Designing a nanobody against a sulfurtransferase

The target is a sulfurtransferase from a Gammaproteobacteria bacterium.

Target sequence: MALQLDKNGYLNDLEDWDEDAARQLAQLESIQLTEEHWELIELVRRYHMEFDHVPAMRPLVKWVKKIAGPGKGNSIYLHKLFPVSPARQLARISGLPKPTKCL

Starting nanobody, numbered sequentially along its chain: QVQLVESGGALVQPGGSLRLSCAASGFTVSSYIMRWYRQAPGKEREWVAGMLALTGRTSYEDSVKGRFTISRDDARNTVYLQMNSLKPEDTAVYYCNVYVTEHYWGQGTQVTVSS

Modelled complex:
Amino acid sequence: MALQLDKNGYLNDLEDWDEDAARQLAQLESIQLTEEHWELIELVRRYHMEFDHVPAMRPLVKWVKKIAGPGKGNSIYLHKLFPVSPARQLARISGLPKPTKCL
Amino acid sequence: QVQLVESGGALVQPGGSLRLSCAASGFTVSSYIMRWYRQAPGKEREWVAGMLALTGRTSYEDSVKGRFTISRDDARNTVYLQMNSLKPEDTAVYYCNVYVTEHYWGQGTQVTVSS
């Protein structure tokens, strides 16, 4: 039940991620996960699986637009769901590494 | 080769029910996000319902919540859309969609809700 996090609040072992971990990480970001959040979690985890890195904001928007359409693949929609920093918050909640370049 | 084939569209009276089917081949429906869209005459195609692969969670456009249910039969590699309490505004061509390496669409199935 307790998560093992690094000093930046990211999951130490990506293989330990599950739905409960996602909820706990979202709680640390003051985010209540909705169905719309879970869709984005799945999309970013798929991006990481396919490209072996975590997308910055522009590639993330492009990826979401490509798969889920322009109504969801835009900065306004992403900030509605992840108000502080969508690429960072989504990566953390999804159990992925900290984005290396785009903070 | 990815293929999606929709079926089950019909003419039905307001308040009626229909079940649409999307038979998939060339991929496993439980491994990808599956979606239903619809396009009414003179309107752009709009998202209706989706089912996530990772969690199996379902989601719906506001106007269909509580009336439509997306589901999946993994053994038959088929996705369904159960549509209840149909209204004239639900009249549209309904499409099944998946993104594997690109978006794939079925041919669509016509649903007409009219007295």

All structures and outcomes here are computed rather than measured, with each design judged at its predicted interface.

Q: What does T55A, in the binder's CDR2 loop, do?

A: Predicted binding stays about the same. Thr55 rests against the target's Glu19 and Trp38, while the smaller alanine only grazes Glu19. Threonine's packing therefore seems to contribute little. The starting design remains the parent, the design on which the next round builds.

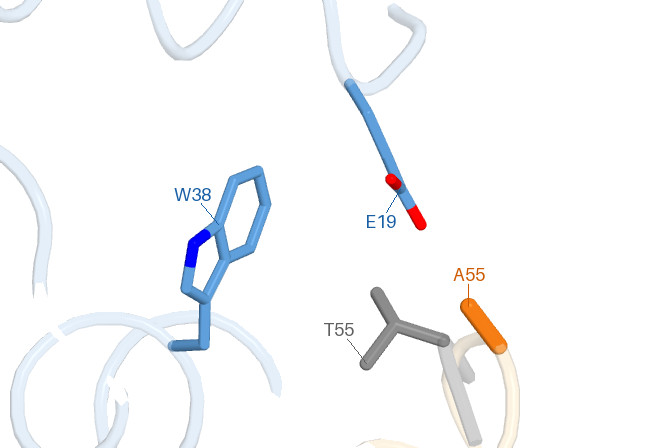
T55A beside target Glu19 and Trp38, with the old side chain gray, the new one orange and target residues blue. These views use one predicted model apiece and draw its polar contacts as dashes; the discussion ignores those that don't recur across predictions.

Q: What happens with R57I in CDR2 and Y99F in CDR3?

A: The design is predicted to bind more tightly and becomes the parent. Arg57 forms a salt bridge with target Glu19 and touches Trp38, but sits near the target's similarly charged Arg23. Ile57 lies against target Glu35 and Trp38. Phe99 keeps tyrosine's packing against target Lys66 and Ile67, losing the hydrogen bond to Lys66 and, in this model, the contacts with Arg46. Binder Ile33 also loses touch with target Leu43. Less charge repulsion and fewer buried polar groups may help, but neither mutation can be credited alone.

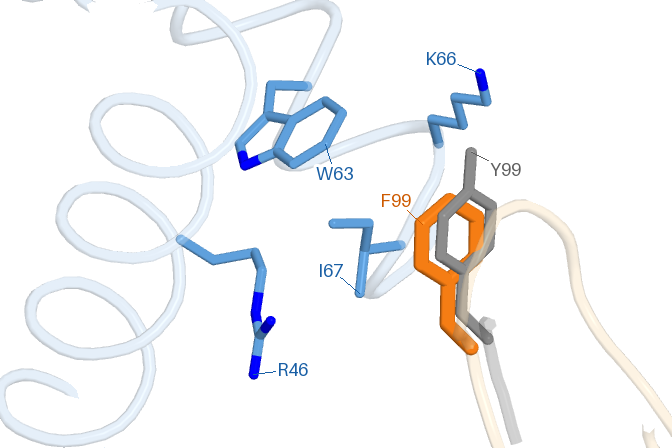
Y99F beside target Arg46, Trp63, Lys66 and Ile67.

Q: How does L54F in CDR2 fare together with F99G?

A: Predicted binding is far weaker, with no reliable placement of the binder. In the parent, Leu54 contacts target Trp17 and Glu42, and Phe99 covers target Lys66 and Ile67. Glycine removes that ring and loosens the backbone, while phenylalanine adds bulk at 54. Either could be responsible.

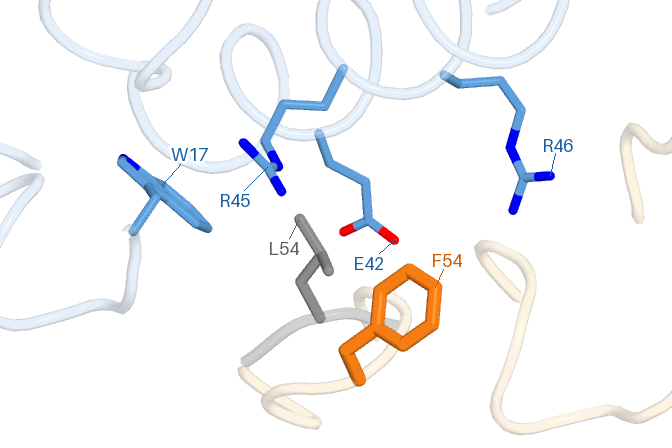
L54F laid onto the parent's pose, with target Trp17, Glu42, Arg45 and Arg46.

Q: What about L52R, also in CDR2?

A: This variant is predicted to bind much more weakly, and its pose is uncertain. Leu52 sits against Trp38 and Glu39 on a target helix. Although nearby glutamates might seem to invite arginine, the site probably needs compact, nonpolar packing more than a long, charged side chain.

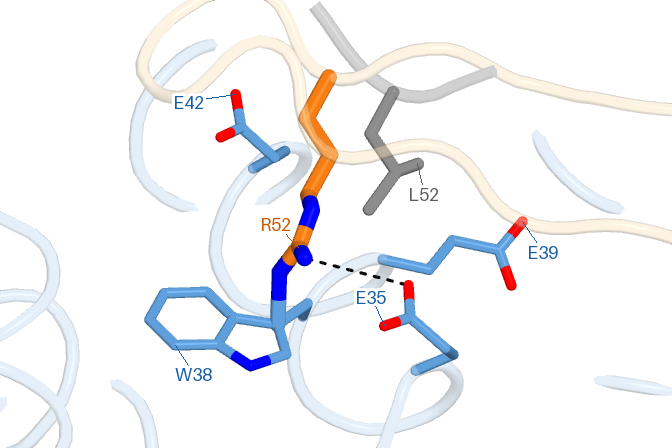
L52R among target Glu35, Trp38, Glu39 and Glu42.

Q: What follows from combining T55S and F99Y?

A: Modelled binding weakens sharply, and no dependable complex emerges. Serine removes a methyl group near target Glu19 and Trp38, and tyrosine restores a hydroxyl near target Lys66. Since alanine is tolerated at 55 and the starting design carries Tyr99, the contacts do not explain so large a loss.

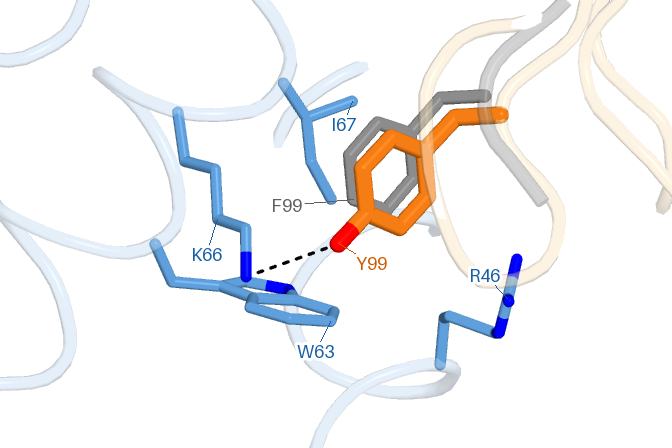
F99Y with target Arg46, Trp63, Lys66 and Ile67.

Q: How does T55R compare with the parent?

A: It is predicted to bind more weakly. Arg55 gains a salt bridge to target Glu19 but leaves Trp38. Binder Leu54 shifts its packing from target Glu42 to Trp38, Ile57 loses target Glu35, and Ile33 regains target Leu43. Alanine also gives up Trp38 and is tolerated, so the cost may lie in a long side chain disturbing the loop.

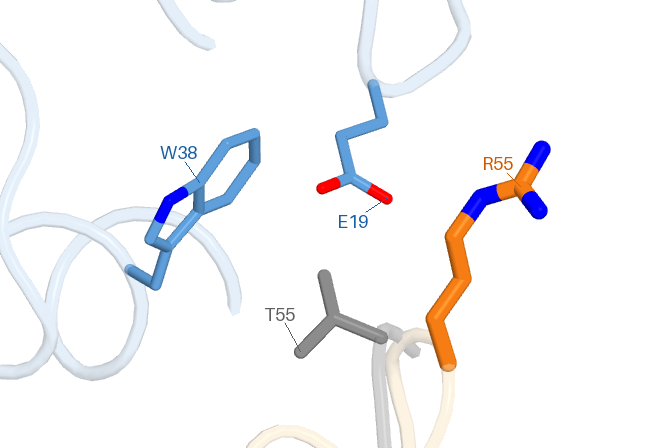
T55R next to target Glu19 and Trp38.

Q: What do R35L in CDR1 and T101V in CDR3 do together?

A: They greatly weaken predicted binding and leave the binder's position unresolved. The parent's Arg35 forms a salt bridge with target Glu39, while Thr101 only brushes target Lys66. Both replacements remove polar groups, but this round cannot show which matters.

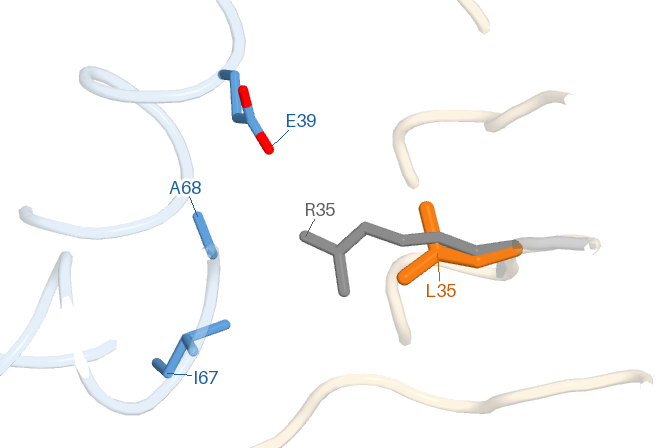
R35L laid onto the parent's pose, near target Glu39, Ile67 and Ala68.

Q: Suppose the mutations are L52A and L54E?

A: Much weaker binding is predicted, without a trustworthy pose. Alanine removes most of the side chain that meets target Trp38 and Glu39. Glutamate at 54 puts a negative charge where leucine touches target Trp17 and Glu42. Lost packing and charge repulsion are both plausible causes.

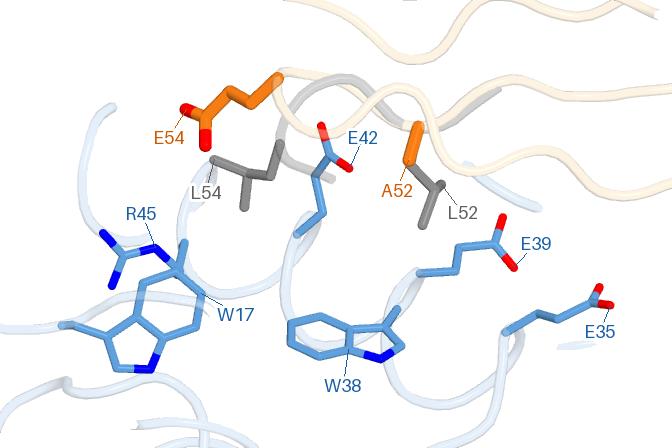
L52A and L54E laid onto the parent's pose, with target Trp17, Trp38, Glu39 and Glu42.

Q: What is the effect of S59G in CDR2?

A: Predicted affinity falls steeply, and the binder has no well-defined placement. Ser59 makes only glancing contact with target Glu35, too little to explain the result. Glycine's flexibility may unsettle the backbone that positions the rest of CDR2.

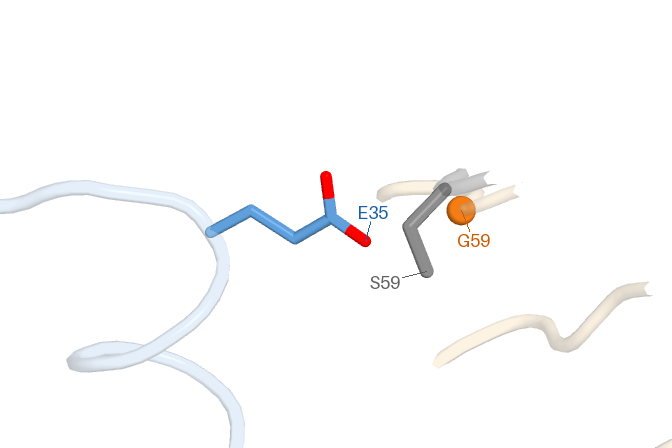
S59G beside target Glu35.

Q: Where does A53Y, in the same loop, leave the design?

A: It binds more weakly in the prediction. Tyr53 keeps alanine's backbone hydrogen bond to target Glu42 and adds packing there. Binder Leu52 and Thr55 also gain contacts with Glu42, and Phe99 reaches target Trp63. These gains do not account for the loss, although crowding a charged glutamate away from water could be costly.

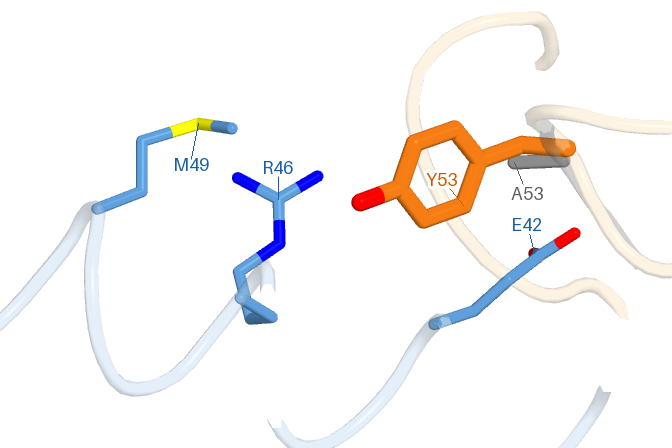
A53Y with target Glu42, Arg46 and Met49.

Q: What does R35F do?

A: Predicted binding is essentially unchanged, so the parent stays. Phe35 trades the salt bridge with target Glu39 for packing against Ile67. Binder Ile33 picks up target Leu43, while Leu54 loses target Trp17. The salt bridge appears replaceable, at least when an aromatic ring takes its place.

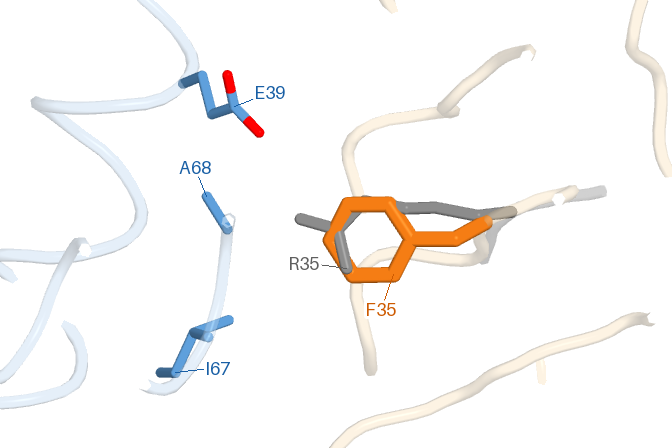
R35F near target Glu39, Ile67 and Ala68.

Q: How do F99L and T101V fare as a pair?

A: The pair is predicted to bind far more weakly, with no convincing placement on the target. Leucine may cover target Lys66 and Ile67 less well than a flat ring does. However, Val101, replacing a threonine at the edge of Lys66, also appears in an earlier steep loss, so either mutation could be at fault.

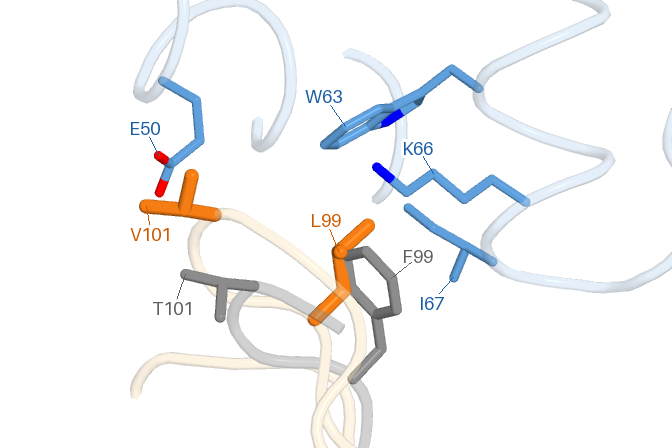
F99L and T101V with target Glu50, Trp63, Lys66 and Ile67.

Q: And what about R35Y?

A: Tighter binding is predicted, and this design becomes the parent. Tyr35 replaces the salt bridge to target Glu39 with a hydrogen bond, and binder Ile33 regains target Leu43. Phenylalanine also restores that Leu43 contact without an overall gain, which suggests that tyrosine's hydroxyl makes the difference by giving Glu39 a partner.

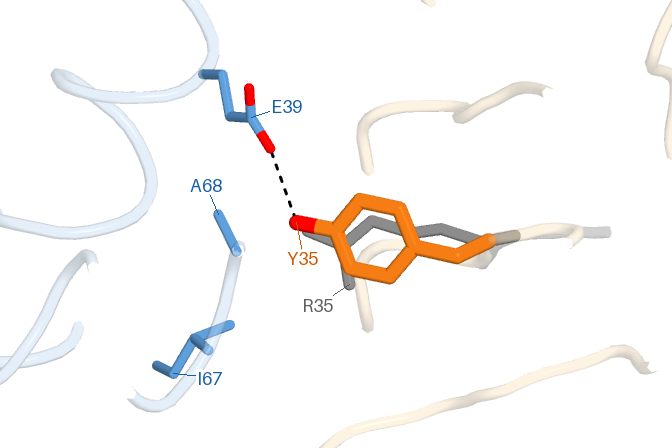
R35Y near target Glu39, Ile67 and Ala68.

Q: What comes of A53H with T55K?

A: The variant is expected to bind more weakly. His53 retains the backbone hydrogen bond to target Glu42 and presses against that residue. Lys55 forms a salt bridge with target Glu19 but leaves Trp38, which binder Leu54 now touches. This echoes A53Y and T55R, suggesting that larger side chains suit these positions poorly.

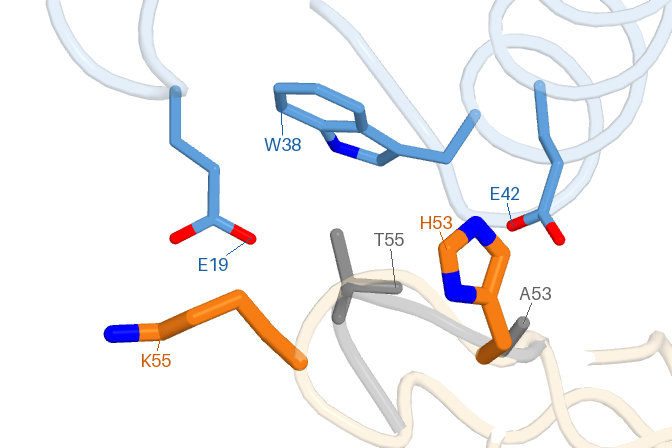
A53H and T55K with target Glu19, Trp38 and Glu42.

Q: What if S59E is paired with H103F in CDR3?

A: Computed binding is much weaker, and the arrangement of the complex is unclear. Ser59 contacts target Glu35, so glutamate there could bring like charges together. His103 touches target Ile67 and hydrogen-bonds to the backbone of Lys66, a bond that a phenylalanine side chain cannot make. Both mutations may contribute.

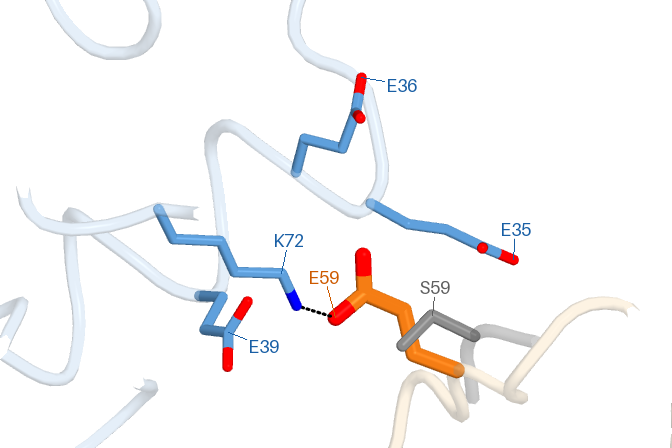
S59E among target Glu35, Glu36, Glu39 and Lys72.

Q: How does the design respond to L52N and F99Y?

A: It is predicted to bind far more weakly and finds no reliable pose. Asparagine puts a polar amide where Leu52 meets target Trp38 and Glu39. Tyrosine adds a hydroxyl to a ring that, in this parent, lies against target Arg46, Lys66 and Ile67. The L52R result casts suspicion on position 52, but the two effects are not separated.

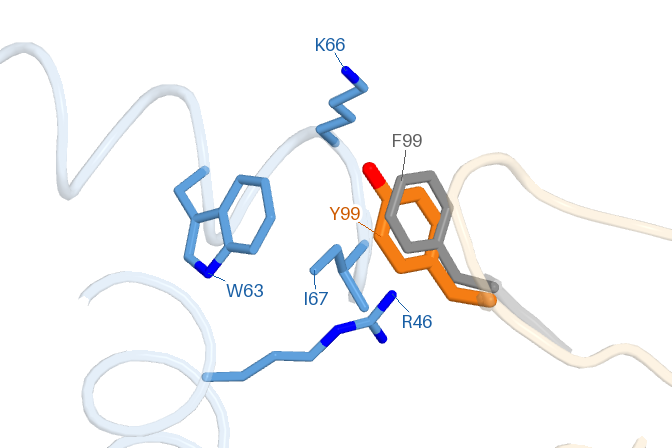
F99Y laid onto the parent's pose, with target Arg46, Trp63, Lys66 and Ile67.

Q: What happens with L54M and S59H?

A: Predicted binding tightens, and both mutations pass into the new parent. Met54 keeps leucine's packing and backbone hydrogen bond with target Glu42 while also reaching Trp17 and Arg45. His59 keeps serine's contact with target Glu35 and adds Glu39. Flexible methionine and the histidine ring may fill this surface more completely, though their separate shares are unknown.

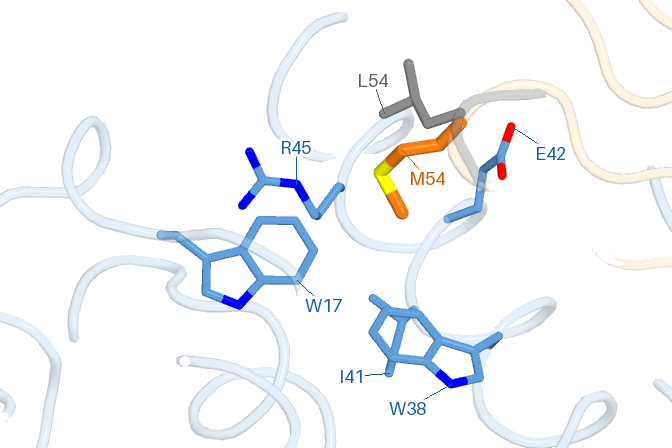
L54M with target Trp17, Trp38, Ile41, Glu42 and Arg45.

Q: What do Y32L and Y35R, both in CDR1, do?

A: The design is predicted to bind much more weakly. Tyr32 lies against target Arg46, which leucine scarcely reaches. Arg35 swaps tyrosine's hydrogen bond for a salt bridge with target Glu39, touches Ile67 and bonds to its backbone, while binder Ile33 loses target Leu43. Reversing the favorable R35Y probably costs something, and removing the ring from beside Arg46 may add to it.

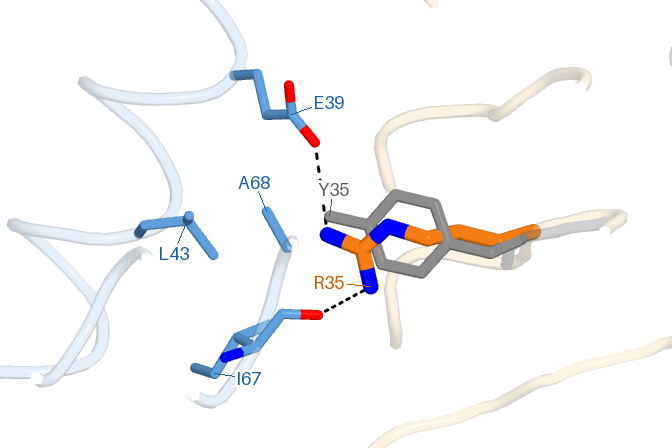
Y35R with target Glu39, Leu43, Ile67 and Ala68.

Q: What results from pairing Y35A with F99I?

A: Far weaker binding is predicted, with no settled position for the binder, so the parent stays. Alanine cannot make Tyr35's hydrogen bond to target Glu39. Phe99 lies against target Arg46, Lys66 and Ile67 and bonds to Arg46 through its backbone, and the smaller, branched isoleucine may fit that surface less well. The loss of either ring could be responsible.

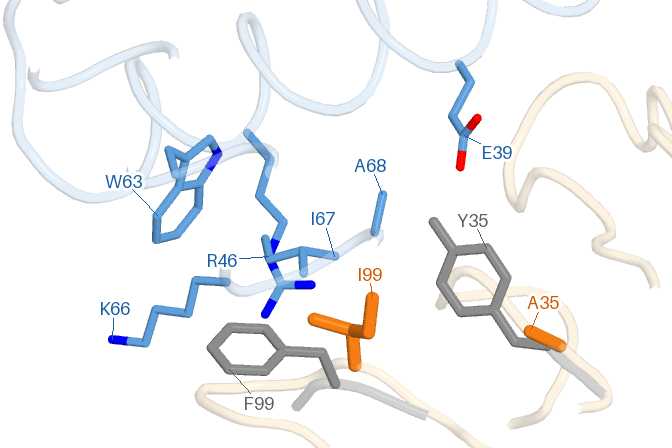
Y35A and F99I laid onto the parent's pose, with target Glu39, Arg46, Lys66 and Ile67.

The best design overall carries R35Y, L54M, R57I, S59H and Y99F. It is predicted to bind far more tightly than the starting nanobody, and its interface is modelled with confidence.

Final sequence: QVQLVESGGALVQPGGSLRLSCAASGFTVSSYIMYWYRQAPGKEREWVAGMLAMTGITHYEDSVKGRFTISRDDARNTVYLQMNSLKPEDTAVYYCNVFVTEHYWGQGTQVTVSS

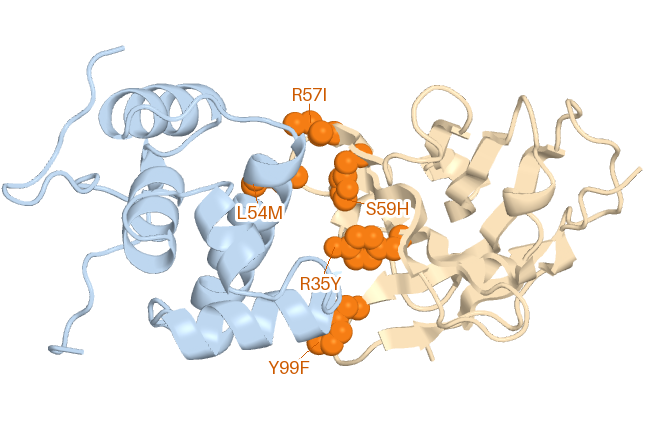
The whole final complex, with the target pale blue, the binder pale orange and side chains that differ from the start as orange spheres.

Along the target helix bearing Glu35, Trp38, Glu39 and Glu42, the predictions favor close packing over added positive charge, despite the acidic surface. In the binder, that means nonpolar Leu52 and an aromatic hydrogen-bond donor, Tyr35, with Ile33 against target Glu42 and Leu43. Hydrophobic Met54 and Ile57 and the ring of His59 are also favored, though each arrives as half of a pair. Binder positions 53 and 55 do best with small side chains, while the backbone at 53 and 54 bonds to target Glu42.

Around target Arg46, Lys66 and Ile67, the predictions favor keeping the binder's rings at Tyr32, Phe99 and His103, although that evidence also comes from paired mutations. The backbones of Phe99 and Val100 hold target Arg46, and the binder's framework Trp47 meets target Lys72. The models argue against arginine at 52, glycine at 59, bulk at 53 and long positive side chains at 55, and less directly against nonaromatic residues at 99, valine at 101 and glutamate at 54 or 59. An extra salt bridge or contact does not by itself bring tighter predicted binding.